# Substitutions in a nanobody against a VOC domain-containing protein

The target was a VOC domain-containing protein from the Terrabacteria group.

Target sequence: MIKGINHIGMAVKSIDETLGLLSGIFGAKEIGRKAFPDIGQTSCLVVIGDSKYELMEPLGSEGIVPKFLAKNGEGFHHISLVSNDLDADCANLESHGVKIIARAGTTAFTHPKTTGGIVYEIEEIKG

Starting nanobody, numbered sequentially: QVQLAETGGGLVQPGGARTLSCAASESLSAFDILGWYRQAPGKPRELVAEINNYGIRNYGDSLKGRFTISRDNAANTVNLQMNNLAPEDTALYYCNAGIRWRGDKDDYWGQGTQVTVSS

Modelled complex:
């Protein structure tokens, strides 16, 4: 079952520049930062009030983030949703014609053509 | 950086009750999972209770029913209600907060608060 939002993903040119802006105007606070070379990005988790955001910048020239930036510029990339049963939720999504385009461990992504132009990340957090 | 501070420990008589509280330096919403662990002398650290942002709870074996985890958003604390305490519940109790990353996680720990159940 989908329980609600975990975070909003944003493709950015520079984590430091965006974080500097968001900290200044909204009091955003960095809570963690990690490189993901296998998918060509560095991610920074940011809290604004009670909401969490993932800033994603390119790590190299390949991967989803450079492609997104080239096509769209900086912007919202995905909505991450909490699941308590990823297998059941993915099966339900597929039964409605949703295409799962990346699934690894506790995480799955939907193809935006099958979800109204929006990328959804489904993340399993059981407690 | 993330800081967790436990309060509420101390000496308790058998059959008694106690509430532990963990204050976080960041909004509780920053964390994917919040929990309490304990470690008795000579034993491994074990899960007591955990809770996610949507109220899904998980408890250590045989602790469900006696121990209840909750979150207090107004106080920005995660709390552990412990009832019917026995000498076997004597341990150092730790607050834990977890952040999940794609196939990875970071854990943050408090310093711990001692609960001692005397005879």
């Amino acid at each position: 079952m989908i329980k609600g939002i975990n975070h909003i993903g944003m493709a950015v040119k520079s984590i430091d520049e965006t974080l500097g802006l968001l900290s200044g105007i909204f009091g955003a606070k960095e809570i963690g930062r990690k490189a993901f070379p296998d998918i060509g990005q560095t991610s920074c988790l940011v809290v604004i009030g009670d909401s969490k955001y993932e800033l994603m910048e390119p790590l190299g020239s390949e991967g989803i983030v450079p492609k997104f930036l080239a096509k769209n510029g900086e912007g919202f990339h995905h909505i991450s949703l909490v699941s308590n049963d990823l297998d059941a939720d993915c099966a339900n999504l597929e039964s409605h014609g949703v295409k799962i385009i990346a699934r690894a461990g506790t995480t799955a992504f939907t193809h935006p053509k099958t979800t109204g132009g929006i990328v959804y990340e489904i993340e399993e957090i059981k407690g | 950086q993330v800081q967790l501070a436990e309060t509420g420990g101390g000496l308790v008589q058998p059959g008694g009750a106690r509430t532990l509280s963990c204050a976080a330096s960041e909004s509780l919403s920053a964390f994917d999972i919040l929990g309490w662990y304990r470690q008795a002398p000579g034993k491994p650290r074990e899960l007591v209770a955990e809770i996610n942002n949507y109220g899904i709870r998980n408890y250590g074996d045989s602790l469900k029913g006696r121990f209840t985890i909750s979150r207090d958003n107004a106080a920005n604390t995660v709390n552990l209600q412990m009832n019917n305490l026995a000498p076997e519940d004597t341990a150092l109790y730790y607050c834990n907060a977890g952040i999940r990353w794609r196939g990875d996680k970071d854990d943050y720990w408090g310093q711990g608060t001692q609960v001692t159940v005397s005879s």

All structures and binding outcomes here were computed, not measured.

## Step 1: Ser27Thr/Ser29Asp/Asp106Phe/Tyr108Val

Both binder serines contacted target Asp50, while Asp106 formed a salt bridge with target Lys34 and Tyr108 grazed target Ile31. The combination was predicted to be detrimental to binding, so the starting design remained the parent sequence. Phe106 lay against target residues 32–34 and Leu45, and the pose shifted. Asp29 may have been repelled by target Asp50, but no substitution was isolated.

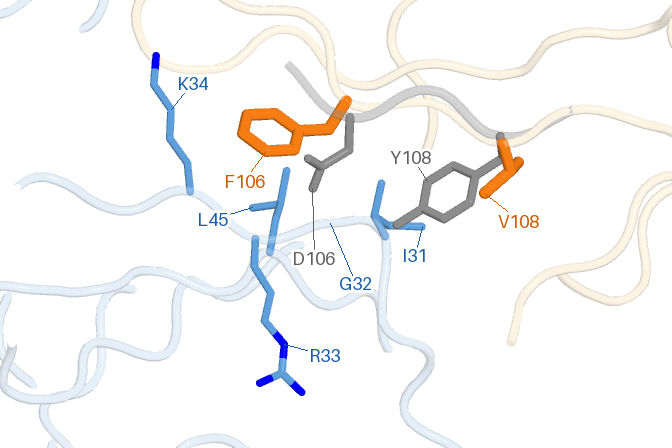
Asp106Phe/Tyr108Val near target Ile31, Lys34 and Leu45, with the old binder overlaid on the new pose (old side chains gray, new orange, target blue). Dashes in these pictures mark polar contacts in a single prediction; the text counts only contacts that most of the models share.

## Step 2: Arg102His

Arg102, in the binder's CDR3, formed salt bridges with target Glu54 and Glu121. Predicted binding after the substitution was stronger, and it was carried forward. His102 hydrogen-bonded to target Glu54 and rested against Phe36 and Ile39. A compact polar ring probably suited this partly hydrophobic patch better than a long charged chain.

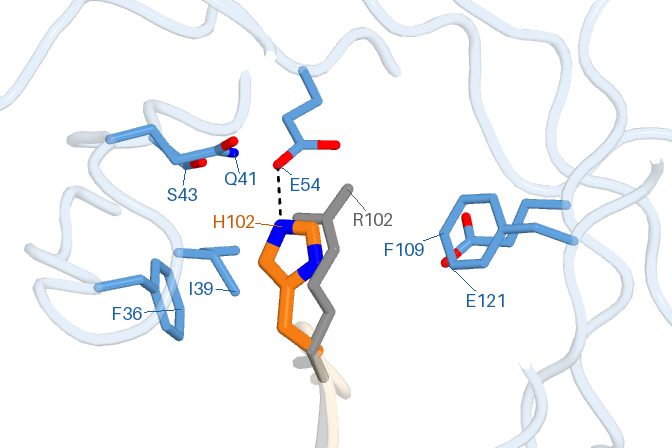
Arg102His among target Phe36, Ile39, Glu54 and Glu121.

## Step 3: Arg100Ile

CDR3's Arg100 hydrogen-bonded to the backbone of target Glu124. With isoleucine, modelled association was disfavored relative to the parent sequence. Ile100 touched target Glu123 and Ile125, which apparently did not make up for that particular bond.

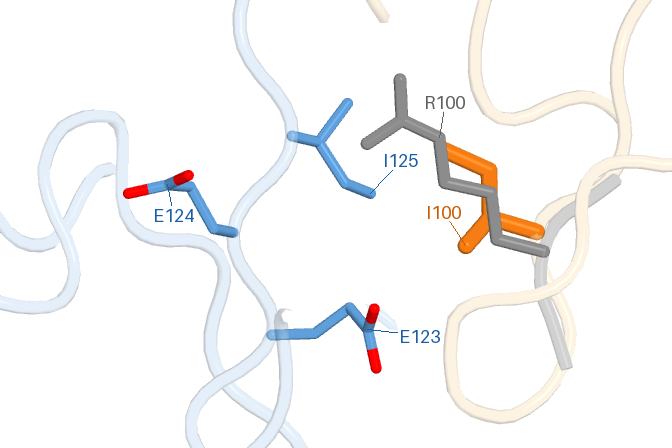
Arg100Ile beside target Glu123, Glu124 and Ile125.

## Step 4: Ser29Val/Asp32Leu/Arg100His/His102Gly

In CDR1, Ser29 contacted target Asp50, and Asp32 bonded to target Asn6 and Lys52. In CDR3, Arg100 reached target Glu124, and His102 met target Phe36, Ile39 and Glu54. These substitutions were predicted to render the binder far less potent than the parent sequence. No reliable pose emerged, perhaps because several polar anchors changed at once.

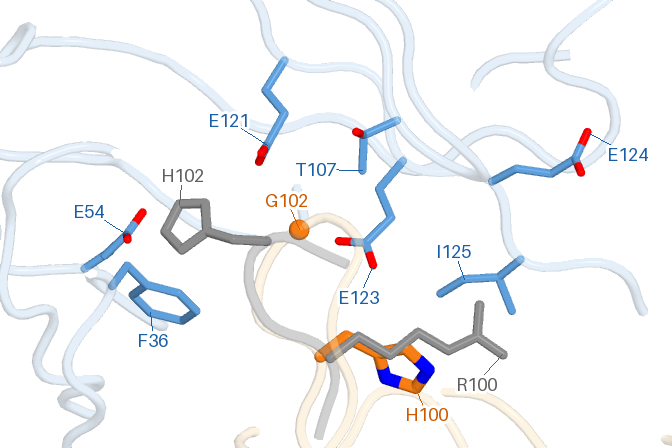
Arg100His/His102Gly with target Phe36, Glu54 and Glu124.

## Step 5: Asp32Thr/Tyr54Phe/Asn58Tyr/Trp101Leu

Binder Asp32 engaged target Asn6 and Lys52, Tyr54 lay on target residues 3–5 and Val82, and Asn58 brushed target Gly127. Binder Trp101 covered target Gly32, Arg33, Lys34, Phe36, Ser43 and Leu45. The prediction was greatly impaired binding compared with the parent sequence. The binder could not be placed with confidence, and the loss could not be assigned to one substitution.

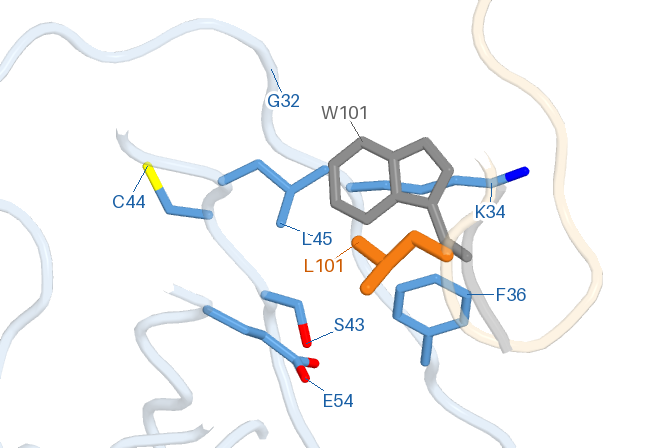
Trp101Leu with target Lys34, Phe36 and Leu45.

## Step 6: Trp101Lys

Here only CDR3's Trp101 changed, where it spanned the target strands carrying Phe36 and Leu45. The variant was predicted to be strongly affinity-lowering. It had no dependable pose, plausibly because a flexible, charged lysine could not replace the broad indole face.

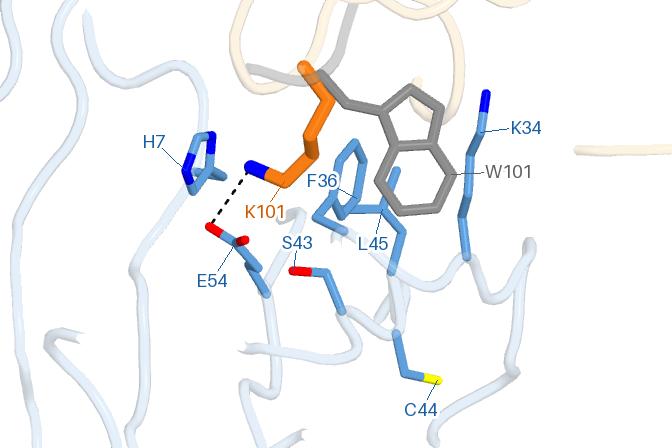
Trp101Lys near target Lys34, Phe36 and Leu45.

## Step 7: Trp101Asn

The same strand-covering tryptophan became asparagine. This was computed to be highly detrimental relative to the parent sequence. Asn101 gained a hydrogen bond to target Glu54 but kept only Leu45 of its former packing partners, suggesting that broad coverage mattered more than an added polar bond.

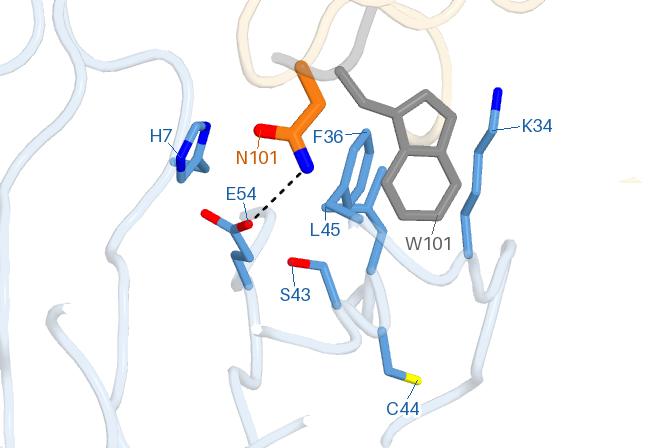
Trp101Asn with target Phe36, Leu45 and Glu54.

## Step 8: Asn52Phe

Asn52 in CDR2 touched target Ile125 and hydrogen-bonded to its backbone. Predicted binding afterward was about the same, and the parent sequence stayed. Phe52 leaned on target Lys126 and Gly127, while binder Tyr54 picked up a bond to the Ile125 backbone, possibly compensating.

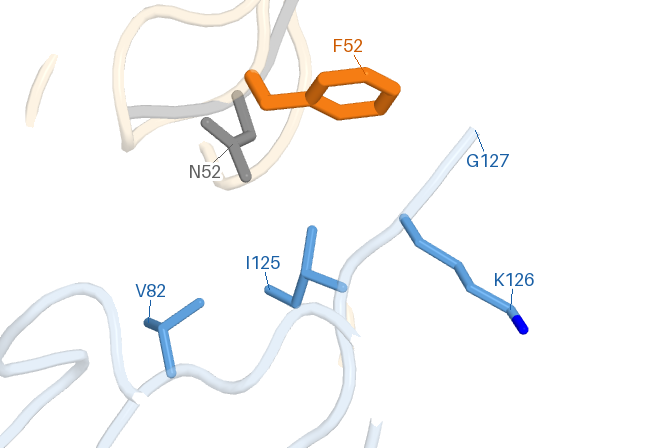
Asn52Phe beside target Ile125, Lys126 and Gly127.

## Step 9: Asp106Tyr

CDR3's Asp106 paired with target Lys34. With tyrosine there, modelled association was heavily disfavored relative to the parent sequence. Tyr106 settled on target Ile31 and Gly32, the pose moved, and binder Asp32 lost its bond to target Asn6. The bulky ring may have pushed the binder out of register.

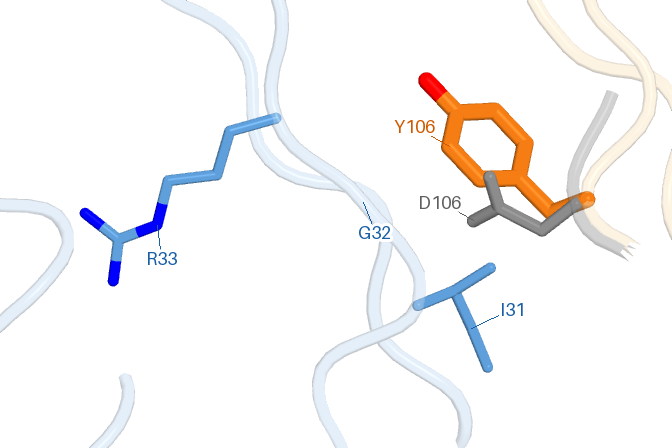
Asp106Tyr near target Ile31, Gly32 and Arg33, with the old binder overlaid on the new pose.

## Step 10: Ile56Glu

Ile56 in CDR2 contacted target Lys3, Asn84 and Lys126. Glutamate was predicted to leave the binder about equally potent and was not kept. It still reached target Lys3 and hydrogen-bonded to Asn84, but binder Arg100 lost its backbone bond, so gains and losses may have cancelled.

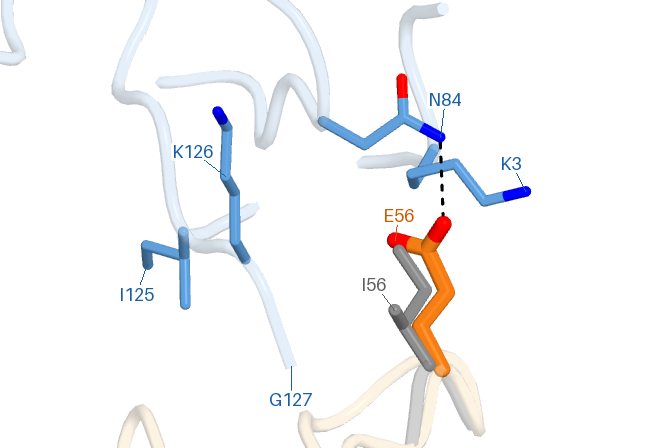
Ile56Glu among target Lys3, Asn84 and Lys126.

## Step 11: Ala30Tyr

CDR1's Ala30 sat against target Ile31 and made a backbone hydrogen bond to target Lys52. Modelling indicated impaired binding relative to the parent sequence. Tyr30 reached target Ile31 and Val47, but the backbone bond disappeared and neighboring CDR1 packing was lost, suggesting crowding.

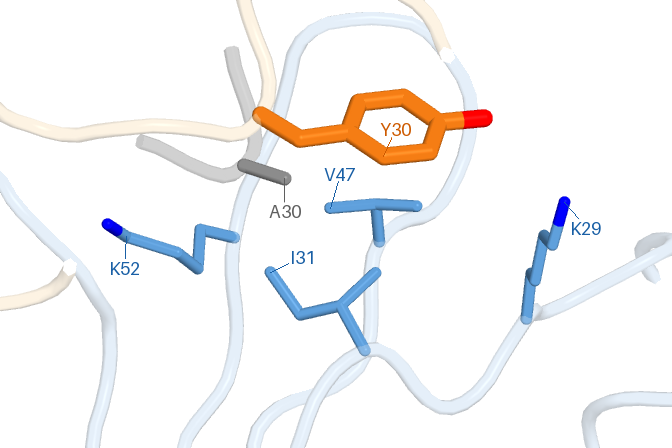
Ala30Tyr with target Ile31, Val47 and Lys52.

## Step 12: Arg100Val

Binder Arg100, bonded to the target's Glu124 backbone, became valine. The variant was computed to be affinity-lowering. Val100 touched only target Glu123 and, like isoleucine, had no side-chain donor, which probably mattered in this parent sequence.

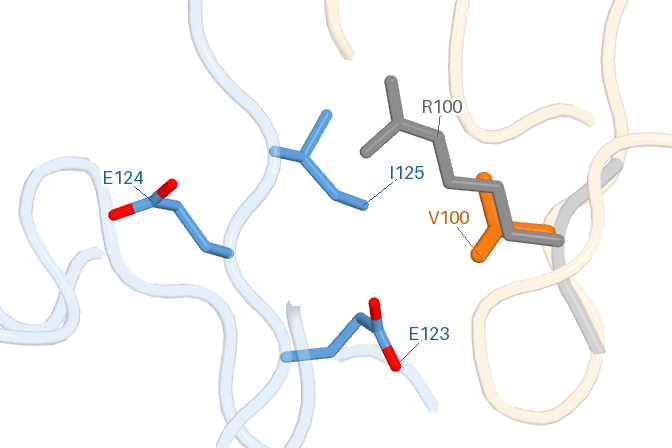
Arg100Val beside target Glu123, Glu124 and Ile125.

## Step 13: Leu28Ile/Ser29Leu/Ala30Val/Lys105Arg

Binder Ser29 contacted target Asp50, and Ala30 met target Ile31 and Lys52. Binder Leu28 and Lys105 had no consistent partners. The set was predicted to benefit binding and became the new parent sequence.

Val30 kept the backbone bond to target Lys52 while nestling against Val47, Asp50 and Ser51. Leu29 lay on target Asp50, and binder Ser27 gained a hydrogen bond to it. Ile28 and Arg105 still made no lasting contact, so a snugger CDR1 was the likeliest explanation, although no single substitution could be credited.

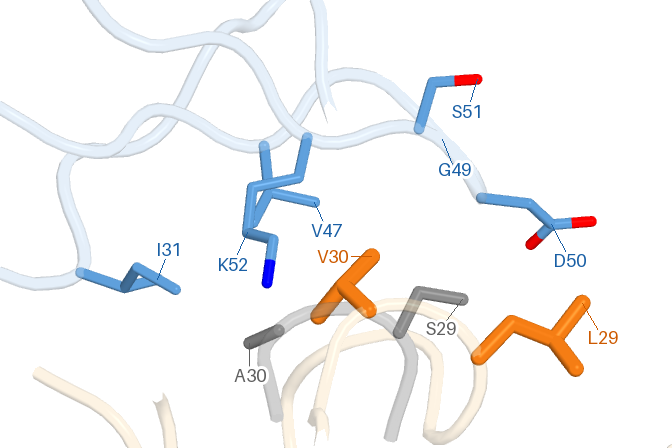
Ser29Leu/Ala30Val with target Val47, Asp50, Ser51 and Lys52.

## Step 14: Ile56Ala

Binder Ile56 now touched only target Gly127. Predicted binding with alanine was stronger, and the substitution was carried forward. Ala56 retained that contact, binder Asn52 gained packing against target Ile125, and Tyr54 bonded to the target's Gly127 backbone. Less bulk may have let CDR2 settle around the target's C-terminus. Farther away, binder His102 added a bond to target Ser43.

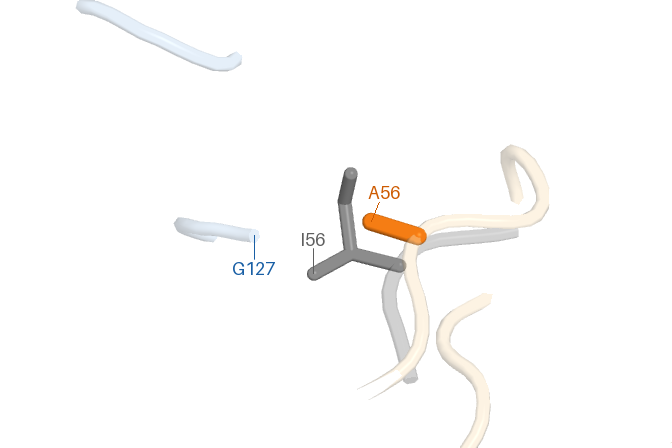
Ile56Ala next to target Gly127.

## Step 15: Arg100Ile

In this parent sequence, binder Arg100 hydrogen-bonded to target Thr106 instead of Glu124. With isoleucine, modelled association was on par with the parent sequence, which was retained. Ile100 rested on target Glu123. The contrast with step 3 suggested that arginine's value depended on its partner and the surrounding interface.

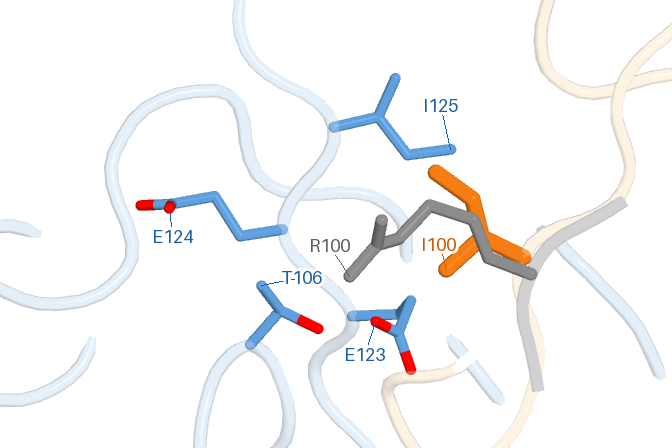
Arg100Ile near target Thr106, Glu123 and Glu124.

## Step 16: Val30Tyr

Binder Val30 fitted against target Val47, Asp50 and Ser51. Tyrosine was predicted to make the binder much less potent than the parent sequence. Tyr30 kept the backbone bond to target Lys52 but lay on Ile31 and Val47, and binder Ser27 lost hold of target Asp50. Again, the ring appeared too large for the site.

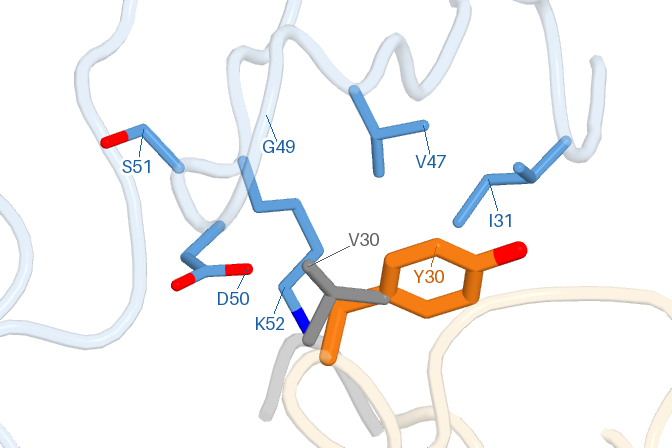
Val30Tyr among target Ile31, Val47, Asp50 and Lys52.

## Step 17: Asp106Thr

Binder Asp106 still formed its salt bridge with target Lys34. The prediction for threonine was essentially unaltered binding, and aspartate stayed. The new side chain had no stable target contact. The bridge therefore looked dispensable, pointing to aromatic bulk as the likelier problem in step 9.

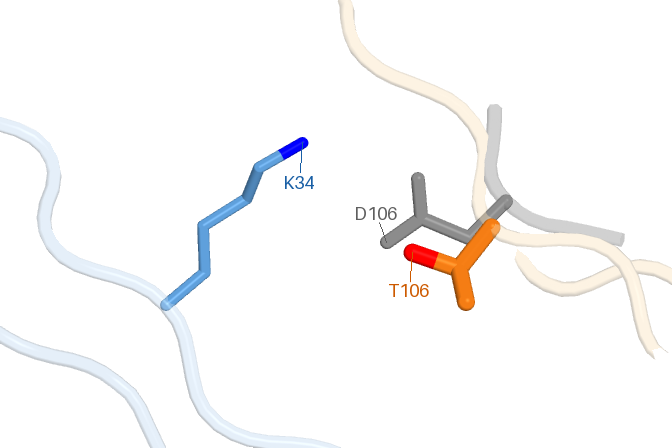
Asp106Thr beside target Lys34.

## Step 18: Asn53Thr

Asn53 in CDR2 only skimmed target Asn6, Val82 and Ile125. The variant was computed to be affinity-preserving and was not adopted. Thr53 made contact with target Val82, apparently too small a gain to matter.

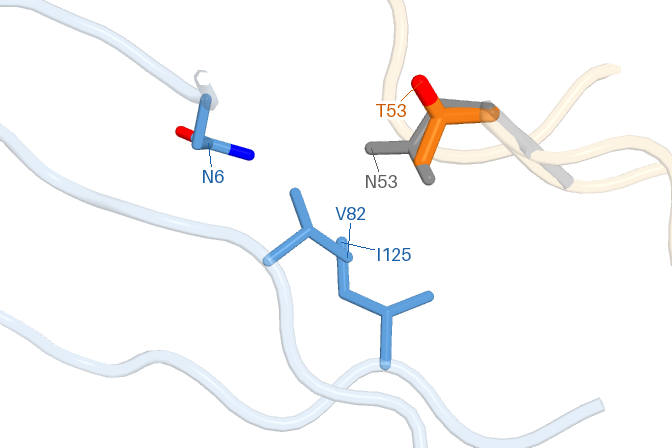
Asn53Thr near target Asn6, Val82 and Ile125.

## The resulting design and what the predictions favored

The best design came from step 14 and carried Leu28Ile/Ser29Leu/Ala30Val/Ile56Ala/Arg102His/Lys105Arg. It was predicted to bind far better than the starting nanobody, with a confidently modelled interface.

Final sequence: QVQLAETGGGLVQPGGARTLSCAASESILVFDILGWYRQAPGKPRELVAEINNYGARNYGDSLKGRFTISRDNAANTVNLQMNNLAPEDTALYYCNAGIRWHGDRDDYWGQGTQVTVSS

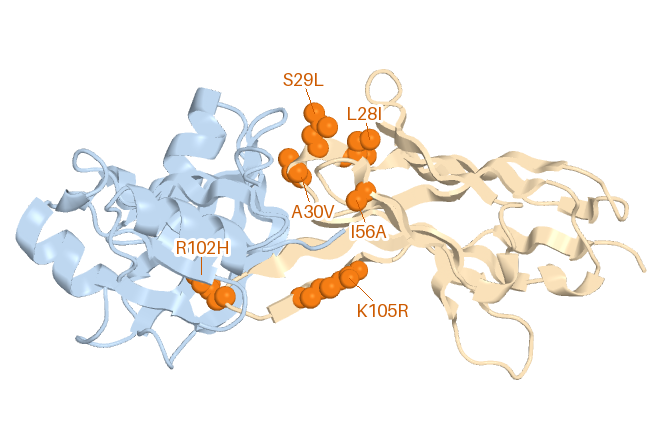
The whole final complex, with the target pale blue, the binder pale orange and side chains that differ from the start as orange spheres.

In CDR3, the predictions favored a broad aromatic at binder position 101, with tryptophan covering the target strands around Phe36 and Leu45. Beside it, they preferred histidine to arginine at 102, where the ring met target Phe36 and Ile39 and hydrogen-bonded to Gln41, Ser43 and Glu54.

In CDR1, they favored aliphatic Leu29 and Val30 around target Asp50, though these were introduced only as part of a group. In CDR2, they favored a small residue at 56. Binder Asp32, bonded to target Asn6 and Lys52, and binder Tyr54, against target Lys3, Val82 and the C-terminus, also carried the interface, but neither was changed alone.

Binder positions 52 and 53 tolerated the replacements tried, and 106 did not need its charge. Arginine was the safer choice at 100, although isoleucine matched it in the later background. The predictions argued against replacing Trp101 with lysine or asparagine, and against placing a bulky aromatic such as tyrosine at binder position 30 or 106.